# Mutations in a nanobody directed at a DUF3489 protein

The target is a DUF3489 domain-containing protein from Hyphomicrobiales.

Target sequence: MGKKPTKPTKPRIVRRSAPRAAKKVPALQSKTTKQDQVLALLRRQDGASIDEIVAATDWQPHSARGFLSGAVKKRLGIDVISEKGEDGIRRYHVAALKS

Starting nanobody, numbered sequentially along the chain: QVQLQESGGGLVQAGGSLRLSCAASGTIVLILQSGWYRQAPGKEREFVATISVSGRTNYADSVKGRFTISRDNAKNTVYLQMNSLKPEDTAVYYCAVPTQKGYLSRDTEVYWGQGTQVTVSS

Predicted complex (target, then binder):
């Protein structure tokens, strides 16, 4: 038989039944910033209005708008779009990402 | 509808390096927070590193200065660069991503990947 190993050095098949959704994982509950919380709201199907963002962050409305128009795209590479609903309220949400 | 695919594990000599990847897929998925965990034979799964959507990181004391977690939002992928590997780093490494409901309600319910084996020989 050759001098190479009889099995590859690549990762072996490890587990057949990986864990699914599970109980809380303490380290994942580490501190989230107000920016993280806003991004979570924007990912929802309904997105978030400025009022909702202000309520979640205690930011001034212009700071919330500045975050949406500037920092999210430039710093984080996340596109945000908005639509004005029939109720006249503009809601912002994460644009679909190419995954 | 989140699917996690881990890759990058393997056999490496002590002092070496590996880079793990965790690719998340599914429609309209942005990883809000993610982490790496590991489980050695006969031990409980332990925390390694986390990264938030805004890029804030945390590390277990045992890996600080050697491991670096990062993310690429355009690819919806999280990475773990492991340098200066030691035999005690040998474990199956798991990626964890919170469910949307768990994250929004501050419940840390998570999806786990299937794991990738890392083996560090002395």
């Amino acid at each position: 038989m050759g001098k190479k190993p009889t099995k590859p050095t690549k990762p072996r098949i490890v587990r057949r039944s990986a864990p699914r959704a599970a109980k809380k994982v303490p380290a994942l509950q580490s501190k989230t910033t107000k920016q993280d919380q806003v991004l979570a709201l924007l990912r929802r199907q309904d997105g978030a209005s400025i009022d909702e963002i202000v309520a979640a962050t205690d930011w001034q409305p212009h700071s919330a708008r500045g975050f949406l128009s500037g920092a999210v795209k430039k710093r984080l590479g996340i596109d945000v779009i908005s639509e004005k609903g029939e109720d006249g309220i503009r809601r912002y949400h994460v644009a679909a990402l190419k995954s | 509808q989140v699917q996690l695919q881990e890759s990058g594990g393997g056999l490496v000599q002590a002092g070496g390096s590996l880079r793990l990847s965790c690719a998340a897929s599914g429609t309209i998925v942005l990883i809000l927070q993610s982490g790496w965990y590991r489980q050695a034979p006969g031990k409980e799964r332990e925390f390694v590193a986390t990264i938030s959507v805004s890029g804030r990181t945390n590390y277990a004391d045992s890996v600080k200065g050697r491991f670096t977690i990062s993310r690429d939002n355009a690819k919806n992928t999280v990475y773990l660069q492991m340098n200066s590997l030691k035999p005690e780093d040998t474990a199956v490494y798991y990626c964890a991503v919170p469910t949307q409901k768990g994250y929004l309600s501050r419940d840390t319910e998570v999806y786990w990947g299937q794991g990738t084996q890392v083996t560090v020989s002395s």

All structures and outcomes described here are computed predictions, not measurements.

## The CDR loops

Round 1 tests Ser54His in the binder's CDR2, where serine hydrogen-bonds to target Asp36 through both side chain and backbone. The variant is predicted to perform far worse than the running best, the starting design. It has no reliable pose, possibly because an imidazole ring cannot fit where the small hydroxyl sits.

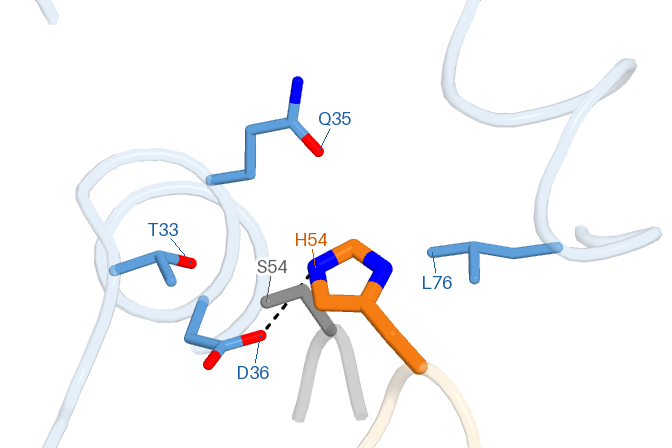
Ser54His near target Thr33, Gln35 and Asp36, with the old side chain gray, the new one orange and target residues blue. Here and below, any dashes link polar atoms that lie close in one sampled model; the text follows the consensus of the predictions, so the two can differ.

Round 2 combines Gln33Leu in CDR1 with Gly102Ser, Tyr103Thr and Tyr111Ile in CDR3. Binder Gln33 packs against target Leu28 and hydrogen-bonds to its backbone and to target Ser30. Binder Tyr103 touches target Thr32 and Ala40, while the other two make no steady contact. The variant is probably a better binder and becomes the running best.

The pose shifts, and of the four new residues only Leu33 holds a contact, with target Leu28. Binder Val29 now meets target Arg43, and binder Ser54 hydrogen-bonds to target Thr33. The leucine pairing or the new pose may help, but no single mutation can be credited.

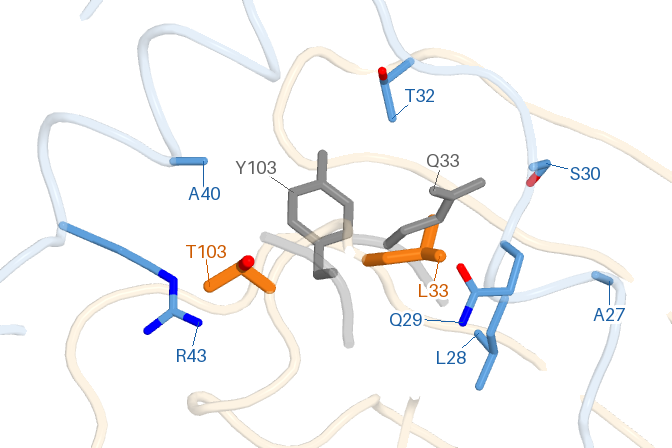
Gln33Leu and Tyr103Thr with target Leu28, Ser30, Thr32 and Ala40.

## CDR2 beside target Lys31 and Asp36

Round 3 makes Ser52Thr, at a serine that hydrogen-bonds to target Asp36. Relative to the running best, predicted binding improves, and the mutation is kept. Threonine retains the bond and also packs against Asp36, while binder Leu32 reaches target Leu39. The extra methyl group plausibly fills space without sacrificing the hydroxyl.

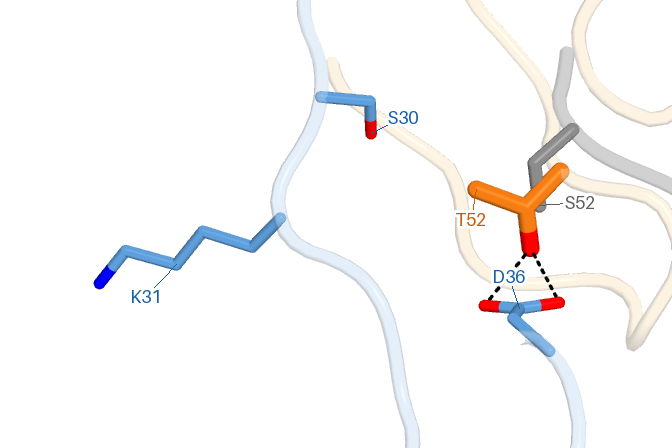
Ser52Thr with target Ser30, Lys31 and Asp36.

Round 4 introduces Arg56Ser. The arginine lies against target Lys31 and Thr33, close to the lysine's positive charge. The result is an improvement in modelled binding, and the mutation is carried forward. Serine hydrogen-bonds to the backbone of Lys31, so a favorable polar contact probably replaces charge repulsion.

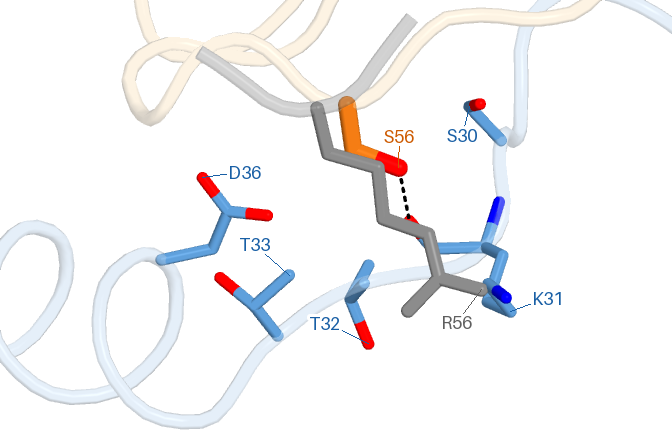
Arg56Ser with target Lys31, Thr32 and Thr33.

## CDR3 and CDR2 contacts

Round 5 tests Val110Tyr in CDR3, where valine rests on target Leu28. Predicted affinity is reduced, so valine stays. Tyrosine keeps that contact and hydrogen-bonds to the Leu28 backbone, and binder Phe47, Thr50 and Asn58 gain contacts nearby. However, binder Pro98 loses its packing on the same leucine, suggesting that the larger ring disturbs the fit.

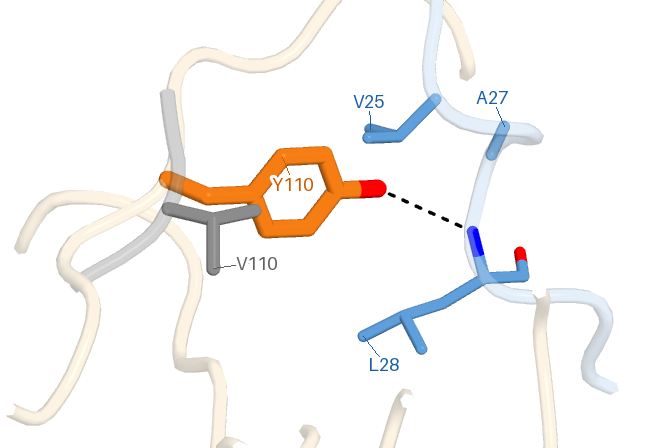
Val110Tyr with target Val25, Ala27 and Leu28.

Round 6 combines Thr52Arg and Val53Met in CDR2 with Ser102Phe and Glu109Ile in CDR3. In the binder, Thr52 bonds to target Asp36, Val53 packs against target Asp36 and Leu39, Ser102 grazes target Arg43, and Glu109 has no steady partner. The variant is expected to bind far more weakly than the running best and is dropped. No dependable pose emerges. Crowding around Asp36 is possible, but this round cannot separate the four effects.

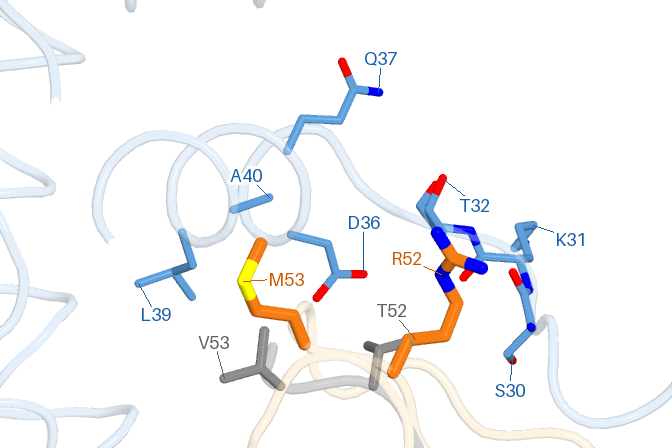
Thr52Arg and Val53Met, laid onto the earlier design's pose, with target Asp36, Leu39 and Ala40.

## Nonpolar positions in CDR1 and CDR3

Round 7 makes Ile28Pro in CDR1. The isoleucine packs against target Ala96 and shares a backbone hydrogen bond with target Leu97. The variant is predicted to perform worse than the running best and is set aside. The backbone bond survives and binder Ser54 gains packing on target Asp36, but the Ala96 contact disappears, which may explain the decline.

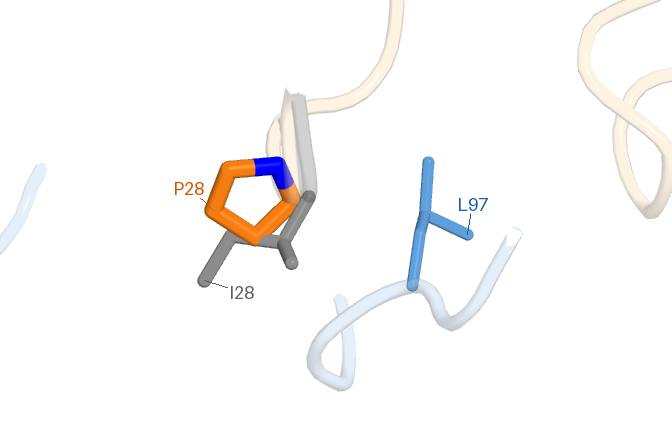
Ile28Pro beside target Leu97, with the old binder laid onto the new pose.

Round 8 tests Leu32Met in CDR1, where leucine touches target Ala40 and Arg43. This is probably a worse binder, and leucine stays. Methionine keeps both contacts and also reaches target Leu39, which the leucine does not touch consistently. The contacts do not explain the result.

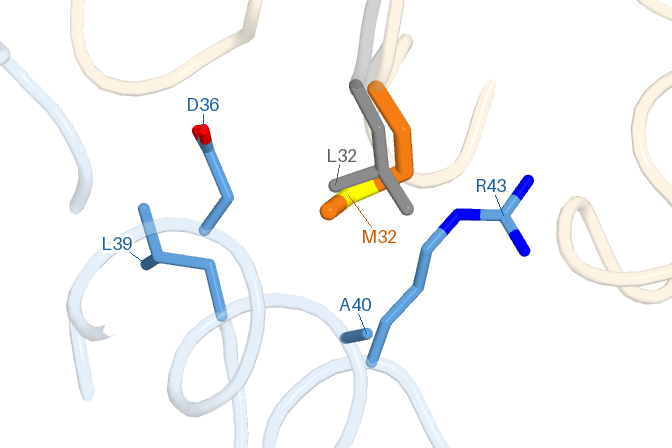
Leu32Met with target Leu39, Ala40 and Arg43.

Round 9 introduces Pro98Tyr in CDR3, at a proline that rests on target Leu28. Predicted binding deteriorates sharply, and the mutation is rejected. The variant cannot be placed with confidence; tyrosine may be too large, or the loop may need proline's rigidity.

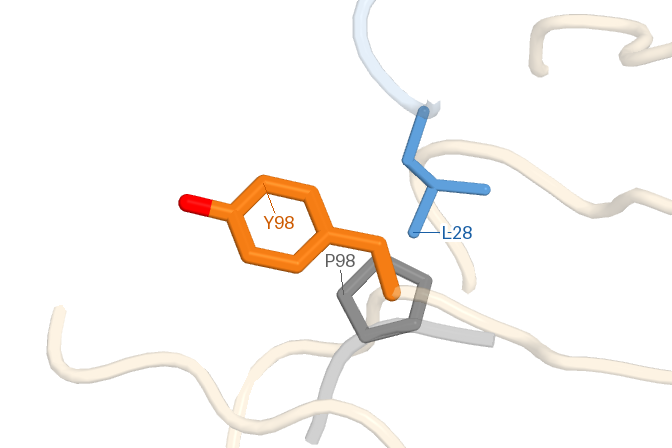
Pro98Tyr, laid onto the earlier design's pose, with target Leu28.

Round 10 makes Ile28Val, at the CDR1 residue that contacts target Ala96 and Leu97. It brings essentially no shift in modelled binding, and isoleucine is retained. Valine preserves the backbone bond and packs against both residues, so a smaller branched side chain appears sufficient.

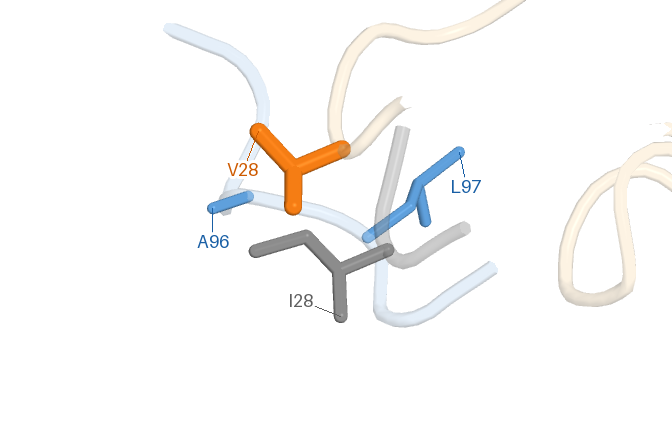
Ile28Val with target Ala96 and Leu97.

## CDR2 beside target Thr33 and Gln35

Round 11 tests Ser54Arg. In the running best, this serine hydrogen-bonds to target Thr33 and Asp36, touches Gln35, and bonds through its backbone to Asp36 and Arg75. Predicted affinity is greatly reduced, and serine stays. No reliable pose is found. Although arginine could in principle pair with aspartate, it fares as histidine does, which suggests that the site needs a small residue.

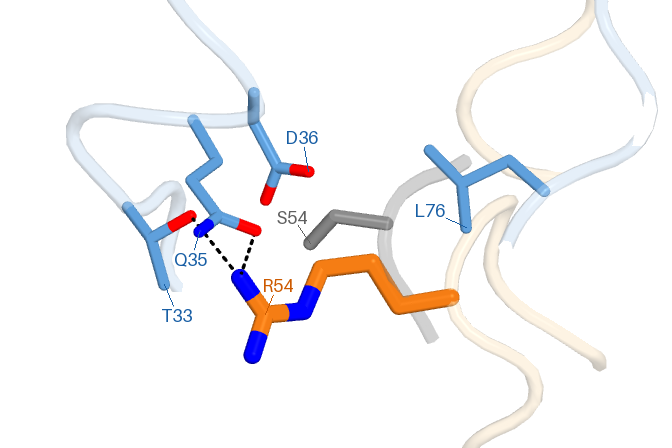
Ser54Arg with target Thr33, Gln35, Asp36 and Leu76.

## Positions beside the contact surface

Round 12 introduces Ser34Arg at a CDR1 position with no steady target contact. The variant is expected to bind far more weakly than the running best and is discarded. Arginine finds no partner either. Binder Leu30 gains contact with target Leu39, but the backbone bond between binder Ile28 and target Leu97 is lost, suggesting an indirect effect on the loop.

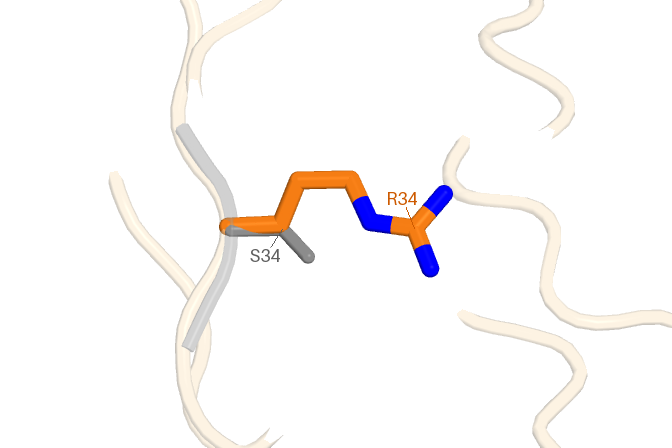
Ser34Arg, with no target residue near enough to draw.

Round 13 places the opposite charge there with Ser34Asp. The variant is predicted to perform far worse than the running best and is not kept. Aspartate makes no steady contact, and the same backbone bond disappears. Since both charges have this effect, the small neutral serine may support the shape of CDR1.

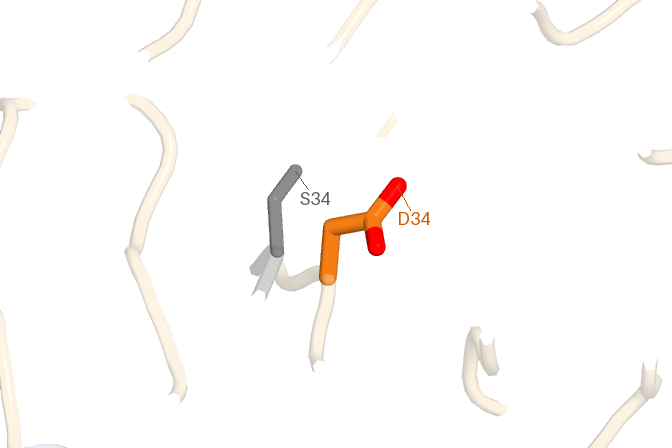
Ser34Asp, with no target residue near enough to draw.

Round 14 tests Glu109Ile alone, at a CDR3 position without a lasting target contact. This is probably a much worse binder, and glutamate stays. Isoleucine also lacks a partner, so the contacts offer no explanation. The mutation may have contributed to the decline in round 6.

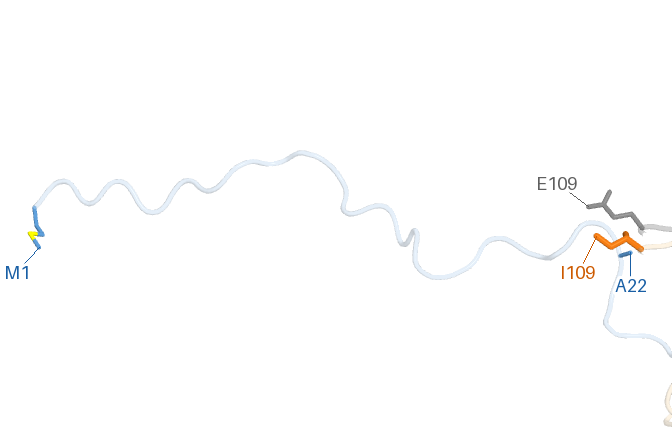
Glu109Ile with target Met1 and Ala22.

## Loop contacts around target Arg43 and Asp36

Round 15 makes Leu30Gly in CDR1. The leucine packs against target Arg43, Ile78, Val94 and Leu97, and its backbone hydrogen-bonds to Arg43. Predicted binding deteriorates severely, and leucine is retained. The variant has no trustworthy pose, probably because glycine leaves a largely hydrophobic patch uncovered and loosens the loop.

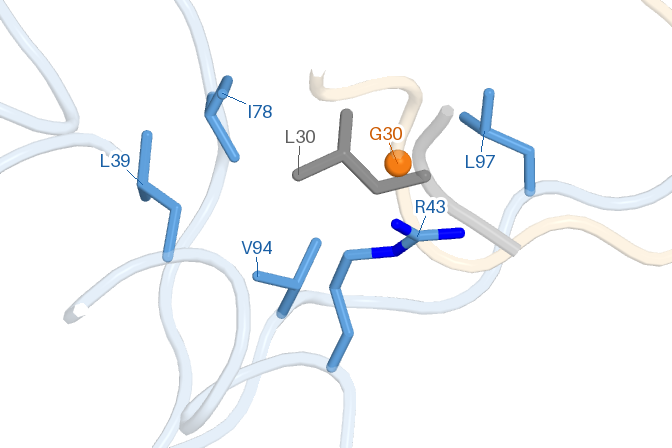
Leu30Gly with target Arg43, Ile78, Val94 and Leu97.

Round 16 combines Ser54Arg in CDR2 with Leu104Lys, Asp107Gln and Val110Tyr in CDR3. In the binder, Ser54 bonds to target Thr33, Asp36 and Arg75, Leu104 touches target Thr32 and Asp36, Val110 touches target Leu28, and Asp107 has no steady contact. The result is a steep decline in modelled binding, and none of the mutations is kept. The pose is uncertain. Ser54Arg and Val110Tyr are each unfavorable alone, so the other two cannot be judged.

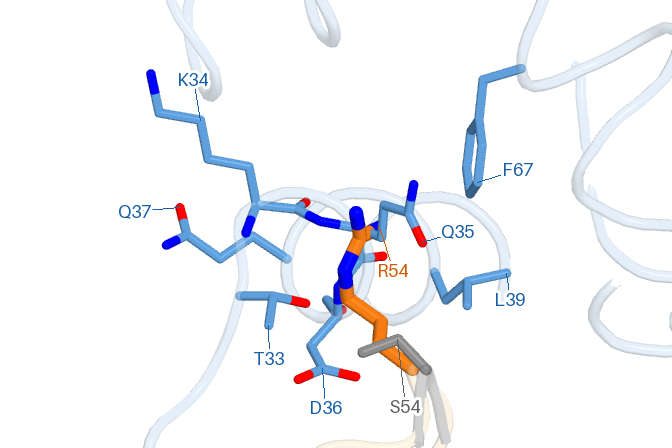
Ser54Arg, laid onto the earlier design's pose, with target Thr33, Gln35 and Asp36.

## The whole interface

The best design is the one from round 4, carrying Gln33Leu, Ser52Thr, Arg56Ser, Gly102Ser, Tyr103Thr and Tyr111Ile. It is predicted to bind far better than the starting design, with a confidently modelled interface.

Final sequence: QVQLQESGGGLVQAGGSLRLSCAASGTIVLILLSGWYRQAPGKEREFVATITVSGSTNYADSVKGRFTISRDNAKNTVYLQMNSLKPEDTAVYYCAVPTQKSTLSRDTEVIWGQGTQVTVSS

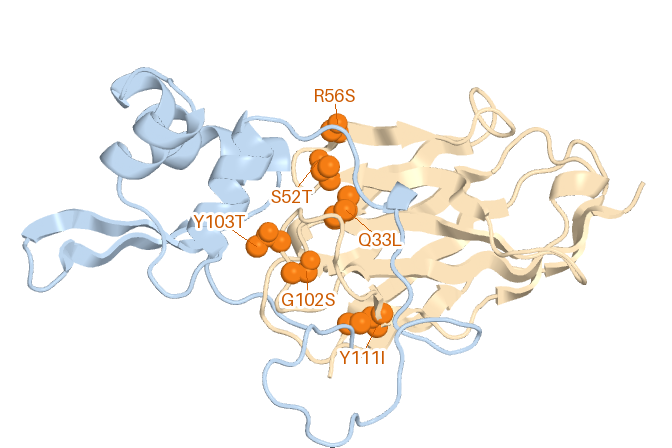
The final complex, with the target pale blue, the binder pale orange and side chains that differ from the start as orange spheres.

The predictions favor compact hydroxyl residues in the binder's CDR2: threonine at 52 and serine at 54 to engage target Asp36, and serine at 56 to meet the backbone of target Lys31. In CDR1 they favor leucine at 30 on the patch formed by target Ile78, Val94 and Leu97, leucine at 32 against target Ala40 and Arg43, and isoleucine or valine at 28 beside target Ala96. Target Leu28 is best served by the nonpolar group of binder Leu33, Pro98 and Val110.

The predictions disfavor bulky residues at binder position 54, tyrosine at 98 or 110, arginine at 56, proline at 28, glycine at 30 and methionine at 32. They also favor keeping binder Ser34 and Glu109, although neither steadily touches the target. Added contacts alone do not ensure better predicted binding.